Scientist: The target is an ASCH domain-containing protein, with the sequence MTSPAGQQRPLRAFTVHQPYAWSIVHGTKNVENRTRNIAGQYRGLVAIHAGKTFDPTALDFVRDQGDHPPTEPALLRGHIIGVVELVDVTHHHPSSWALPDHLHLVLVNPRPLPTPLPYRGALGLWTPAADTAAAIHAQLRS

The starting antibody Fv, numbered sequentially along each chain, is VH: QVQLVETGGGLVQPGGSLRLSCEASEIKVRLRDMTWVRQAPGKGLEWVSLINPGRGKLLSDSLKGRFTVSRDNSKNTMNLEMNSLRAGDTAVYYCARNLEEDNPAFDVWGQGTTVTVSS VL: AIQLTQSPSSLSASVGDRVTITCQATHDIDDAINWYQQKPGKAPKLLIYDADDLYTGVPSRFSGSGFGTTFTFTISSLQPEDIATYFCHQTYRYPFIFGPGTKVEIK

All structures and binding changes here come from computer predictions of each variant's interface, not from measurements.

Scientist: The first trial is heavy R32H/D102A. Arg32 in CDR-H1 grazes target Thr35. Asp102 in CDR-H3 forms a salt bridge with target Arg34, lies against Leu123 and hydrogen-bonds to His17 and Gly124. What happens?

Colleague: The pair is predicted to bind more weakly and is dropped. Heavy His32 still grazes the target, but Ala102 keeps only its backbone bond to target His17, and heavy Leu31 loses its bond to target His102. Removing the carboxylate is the likely cost, though neither edit is tested alone.

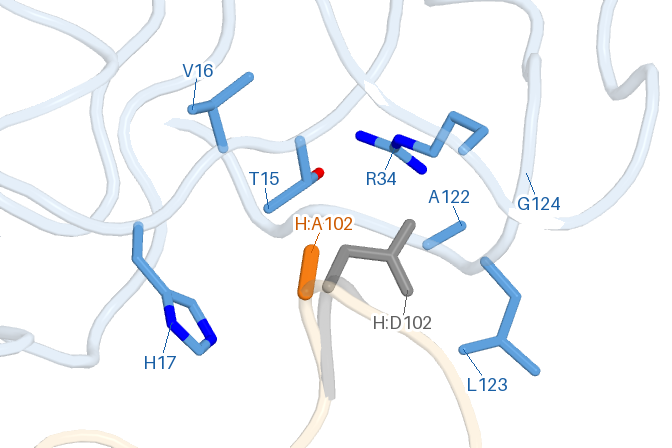
Heavy D102A near target His17, Arg34, Leu123 and Gly124, with the old side chain gray, the new one orange and target residues blue. These views use one predicted model apiece and draw its polar contacts as dashes; the text counts only contacts that most of the models share.

Scientist: What about heavy L31S? This CDR-H1 leucine rests against target Asp101 and His102, and its backbone bonds to that histidine.

Colleague: Predicted binding is tighter, making this the best design so far. Ser31 keeps the backbone bond, while heavy Lys28, Arg30 and Arg32 gain contacts with target Asp101, Pro100 and Thr35, respectively. A small polar residue may let the loop settle closer.

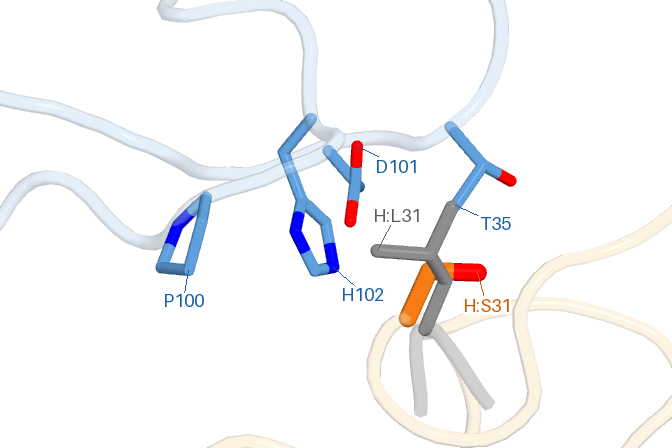
Heavy L31S beside target Thr35, Pro100, Asp101 and His102.

Scientist: And heavy D33Y? This CDR-H1 aspartate has no lasting contact with the target.

Colleague: It is predicted to bind more tightly and is kept. Tyr33 touches and hydrogen-bonds to target His17 and Asp55, and heavy Asn52 engages target Thr57 more closely. Tyrosine probably spans a gap that aspartate cannot, while removing a negative charge near target Asp55.

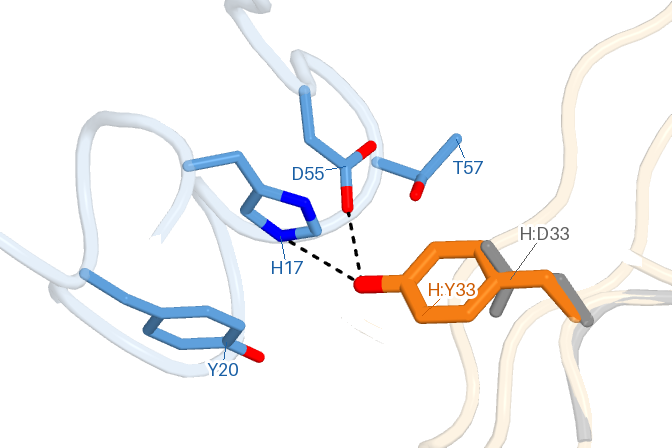
Heavy D33Y with target His17, Tyr20, Asp55 and Thr57.

Scientist: Heavy G54D changes a CDR-H2 glycine that only brushes target Leu99. How does it fare?

Colleague: Predicted binding is about the same, so glycine stays. Asp54 meets target Phe61, but an aromatic ring probably offers a carboxylate little.

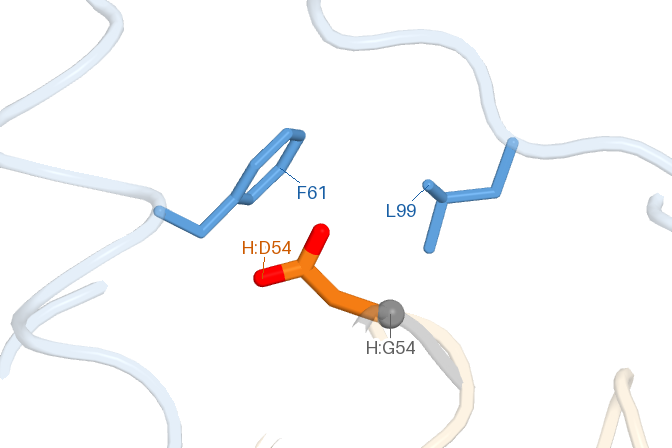
Heavy G54D near target Phe61 and Leu99.

Scientist: Consider heavy S31L/E101D with light F96Q. Heavy Ser31 contacts target Asp101 and His102. Heavy Glu101 in CDR-H3 lies along target Arg34 and Thr35, bonding to Thr35 and His17. Light Phe96 in CDR-L3 touches target Thr53.

Colleague: The prediction hardly moves, and the edits are set aside. Heavy Asp101 holds target Thr35 but not His17, light Gln96 loses contact, and heavy Pro104 reaches target Thr53. With heavy Leu31 back, the neighboring contacts gained with serine disappear. Gains and losses may cancel.

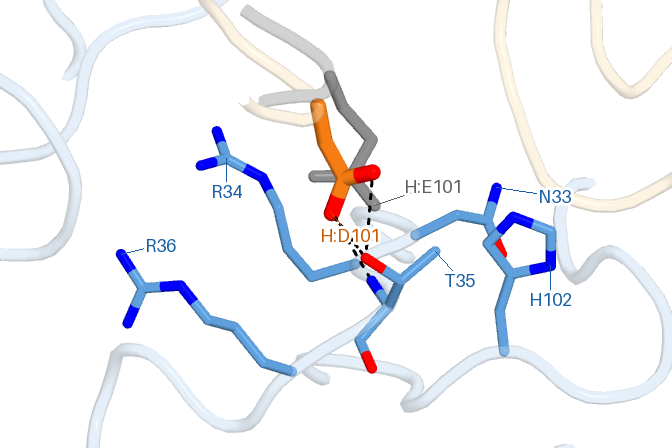
Heavy E101D beside target Arg34, Thr35 and Arg36.

Scientist: What does heavy G56E do? That CDR-H2 glycine makes only glancing contact with target Thr57.

Colleague: It weakens predicted binding and is discarded. Glu56 does lie against target Thr57, so the contacts don't explain the loss. A long acidic side chain may be unwelcome near target Asp60.

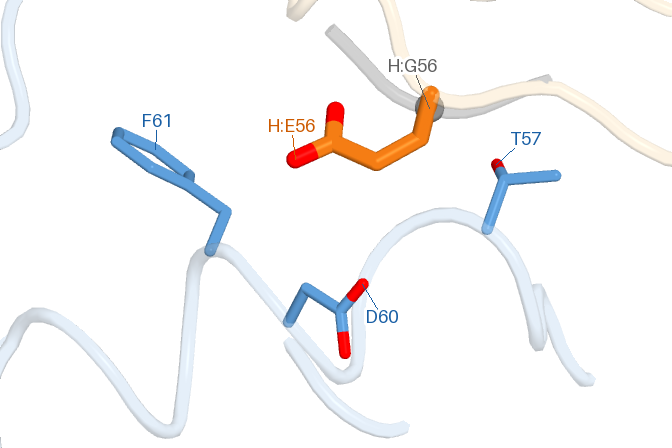
Heavy G56E with target Thr57, Asp60 and Phe61.

Scientist: Also in CDR-H2 is heavy N52H/P53T. Asn52 hydrogen-bonds to target Thr57, including its backbone, and Pro53 sits against target His102.

Colleague: This variant is predicted to bind more weakly, so both originals remain. Heavy His52 merely skims target Tyr20 and Thr57, while heavy Thr53 touches target Leu99 and His102. Losing the amide's hydrogen bonds plausibly outweighs the new contacts, though replacing proline could also loosen the loop.

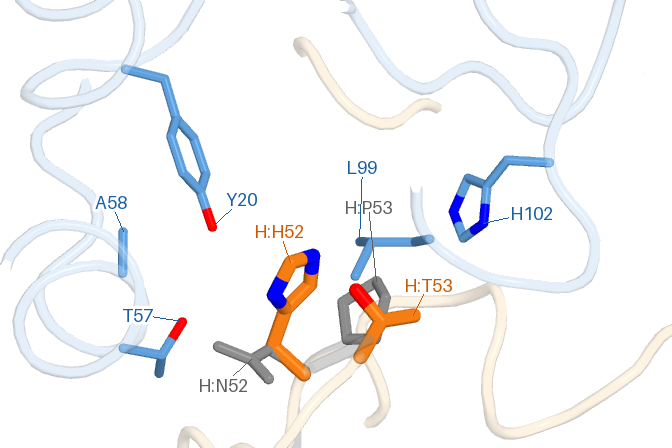
Heavy N52H/P53T near target Tyr20, Thr57, Leu99 and His102.

Scientist: How about heavy E101D with light R93N? Heavy Glu101 still contacts target His17, Arg34 and Thr35. Light Arg93 in CDR-L3 forms a salt bridge with target Glu72 and sits near Arg77.

Colleague: Together they are predicted to bind more tightly and join the best design so far. Light Asn93 gives up the salt bridge but hydrogen-bonds to target Arg77. Heavy Asp101 keeps its hold on target Thr35, and heavy Lys28 pairs with target Asp101. Relieving repulsion between the arginines may help, but the credit cannot be divided.

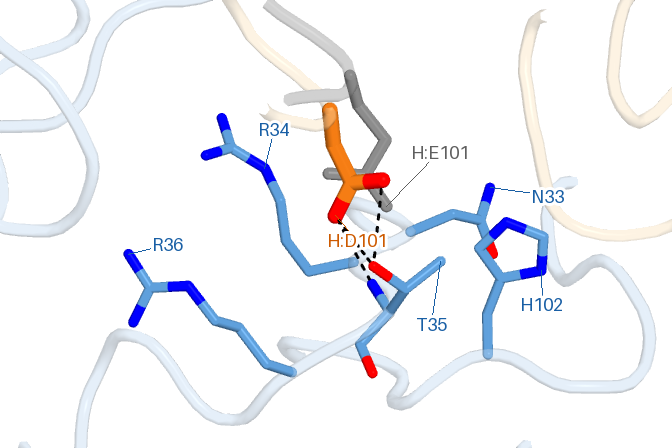
Heavy E101D with target Arg34, Thr35, Arg36 and His102.

Scientist: And heavy K57T? This CDR-H2 lysine scarcely reaches target Thr57.

Colleague: There is no real change in predicted binding, and lysine stays. The new threonine is just as peripheral, suggesting this side chain contributes little.

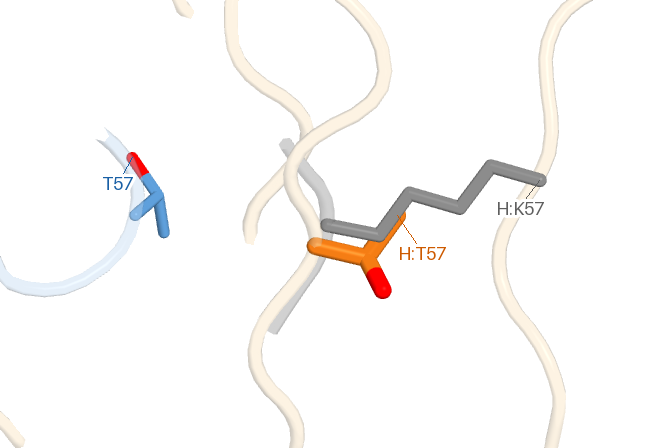
Heavy K57T beside target Thr57.

Scientist: Take heavy G56A/E100D with light D30L. Heavy Gly56 grazes target Thr57. Heavy Glu100 in CDR-H3 pairs with target Arg36 and touches Leu123. Light Asp30 in CDR-L1 lies against target Lys52.

Colleague: Tighter binding is predicted, and all three carry forward. Heavy Ala56 rests on target Thr57 without glutamate's bulk or charge. Heavy Asp100 keeps the salt bridge but leaves target Leu123, which heavy Leu99 and Asp102 now contact. Light Leu30 lies along target Lys52 and Arg77, whose long hydrocarbon stems may suit leucine. Any of these could contribute.

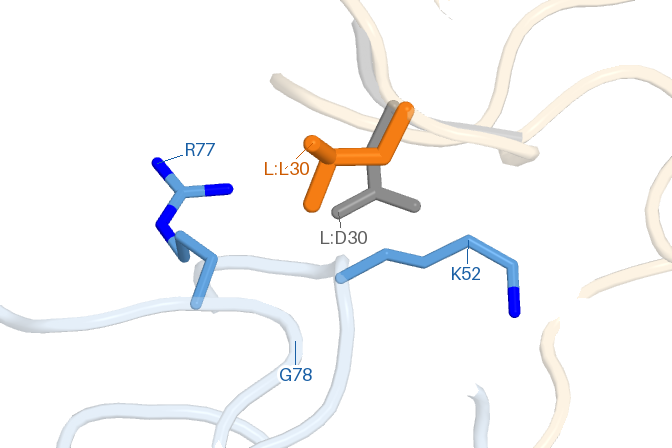
Light D30L near target Lys52, Arg77 and Gly78.

Scientist: What about heavy R32G/Y33N/L99I? Arg32 now hydrogen-bonds to target Thr35, Tyr33 bonds to target Asp55, and Leu99 in CDR-H3 touches target Leu123.

Colleague: Predicted binding weakens, so none is kept. Heavy Ile99 preserves its contact, but heavy Gly32 and Asn33 both lose touch with the target. They are probably too short, consistent with the earlier gain from tyrosine.

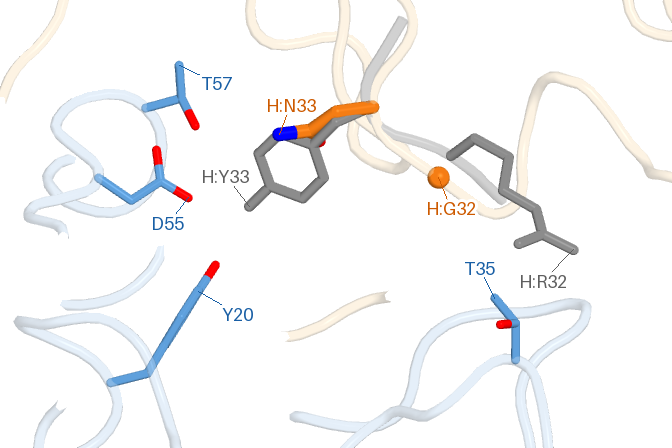
Heavy Y33N/R32G with target Tyr20, Thr35, Asp55 and Thr57.

Scientist: Heavy N103D changes a CDR-H3 asparagine lying against target Leu123. What follows?

Colleague: Binding is predicted to stay level, and asparagine remains. Asp103 adds a salt bridge to target Lys52, while heavy Leu99 slips off target Leu123. That lysine already pairs with light Asp50, so another acid may add little.

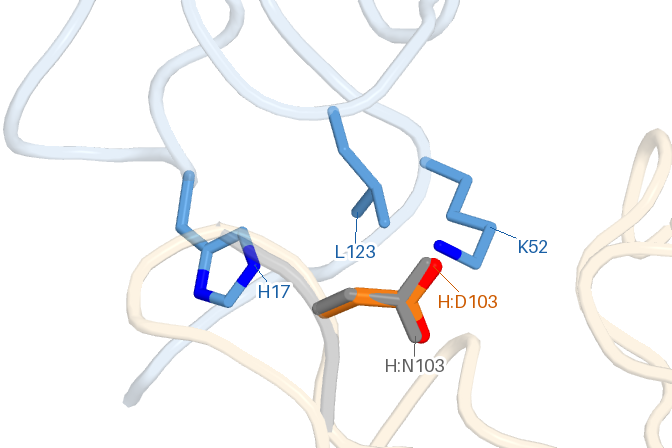
Heavy N103D near target His17, Lys52 and Leu123.

Scientist: And light Y49F/Y94F? Framework Tyr49 touches target Leu123, and Tyr94 in CDR-L3 touches target Pro56.

Colleague: The prediction is essentially unchanged, so the tyrosines stay. Both phenylalanines keep those contacts, and light Asn93 gains a bond to target Glu72. The rings seem to matter more than the hydroxyls.

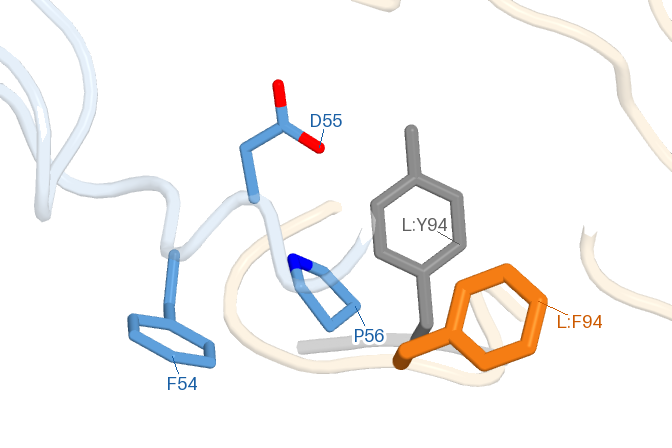
Light Y94F beside target Phe54, Asp55 and Pro56.

Scientist: Consider heavy P53S with light D31M. The proline meets target His102, and the CDR-L1 aspartate forms a salt bridge with target Arg120.

Colleague: Predicted binding is similar, and neither is adopted. Heavy Ser53 only brushes target Leu99 and His102. Light Met31 lies along target Lys52 and Arg120, while light Asp53 picks up a salt bridge to that arginine, perhaps compensating for the lost acid.

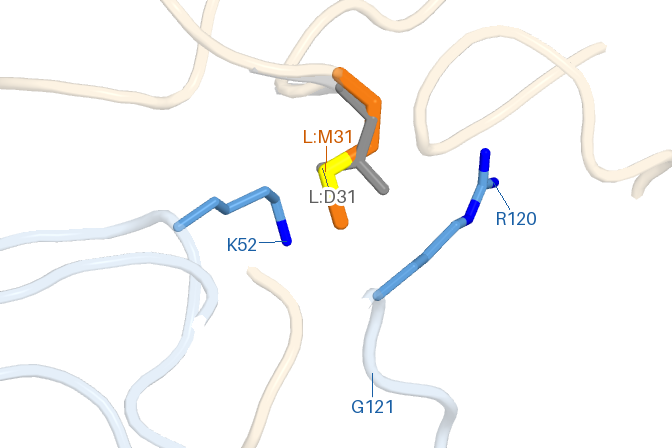
Light D31M with target Lys52, Arg120 and Gly121.

Scientist: What happens with heavy A56S/L99F/D101Y? Ala56 touches target Thr57, Leu99 touches target Leu123, and Asp101 lies along target Arg34 and hydrogen-bonds to Thr35.

Colleague: The combination is predicted to bind more weakly and is dropped. Heavy Ser56 adds a backbone contact by hydrogen-bonding to target Thr57, and heavy Phe99 still touches target Leu123. Heavy Tyr101 trades its bonds to target Thr35 for one to His102, while heavy Ser31 and Arg32 lose their hydrogen bonds. The tyrosine may crowd CDR-H1, though its effect isn't isolated.

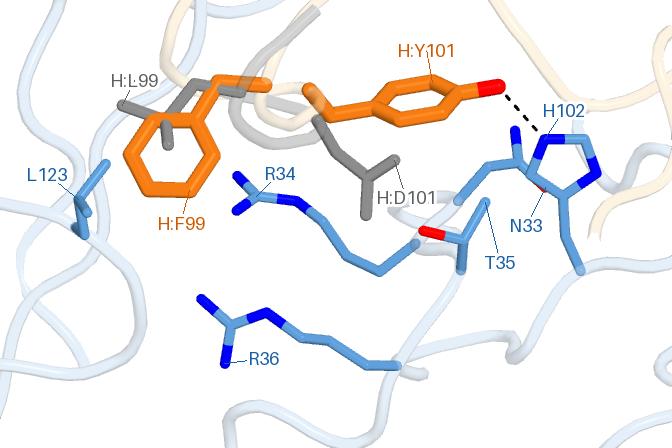
Heavy D101Y/L99F near target Arg34, Thr35, His102 and Leu123.

Scientist: Which design comes out best overall?

Colleague: The one with heavy L31S/D33Y/G56A/E100D/E101D and light D30L/R93N. It is predicted to bind far more tightly than the start, with a confidently modelled interface. Its sequence is VH: QVQLVETGGGLVQPGGSLRLSCEASEIKVRSRYMTWVRQAPGKGLEWVSLINPGRAKLLSDSLKGRFTVSRDNSKNTMNLEMNSLRAGDTAVYYCARNLDDDNPAFDVWGQGTTVTVSS VL: AIQLTQSPSSLSASVGDRVTITCQATHDILDAINWYQQKPGKAPKLLIYDADDLYTGVPSRFSGSGFGTTFTFTISSLQPEDIATYFCHQTYNYPFIFGPGTKVEIK

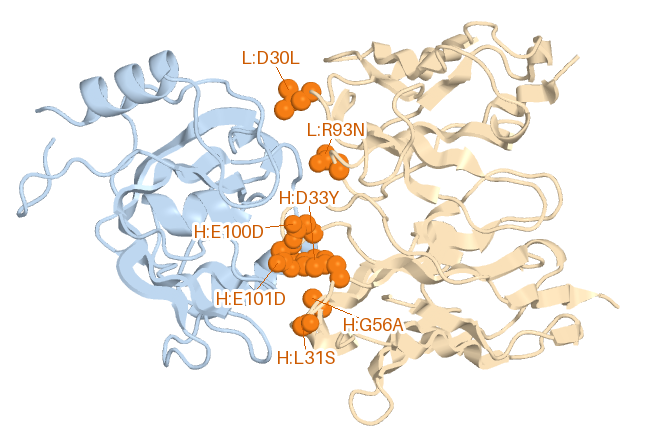
The final complex, with the target pale blue, the binder pale orange and side chains that differ from the start as orange spheres.

Scientist: So what does this target want from a binder?

Colleague: The predictions favor acids at heavy 100, 101 and 102, facing target Arg34, Thr35 and Arg36. In CDR-H1, they favor basic residues at heavy 28 and 30 near target Asp101, a small serine at heavy 31, and enough reach from heavy Arg32 and Tyr33 to meet target Thr35 and Asp55. The serine and tyrosine have the clearest support, since each improves predicted binding alone. Beside target Thr57, the preferred design has a hydrogen-bonding amide at heavy 52 and a small, uncharged residue at heavy 56.

On the light chain, acids around target Lys52 and Arg120 carry the contact, with Leu30 and neutral Asn93 beside target Arg77. Aromatic rings at light 49 and 94 cover target Leu123 and Pro56.

The predictions argue against glutamate at heavy 56 and, less directly, against shortening heavy 32 and 33, putting histidine at heavy 52 or replacing the CDR-H3 acids with uncharged residues. An extra contact, even a salt bridge, does not by itself tighten predicted binding.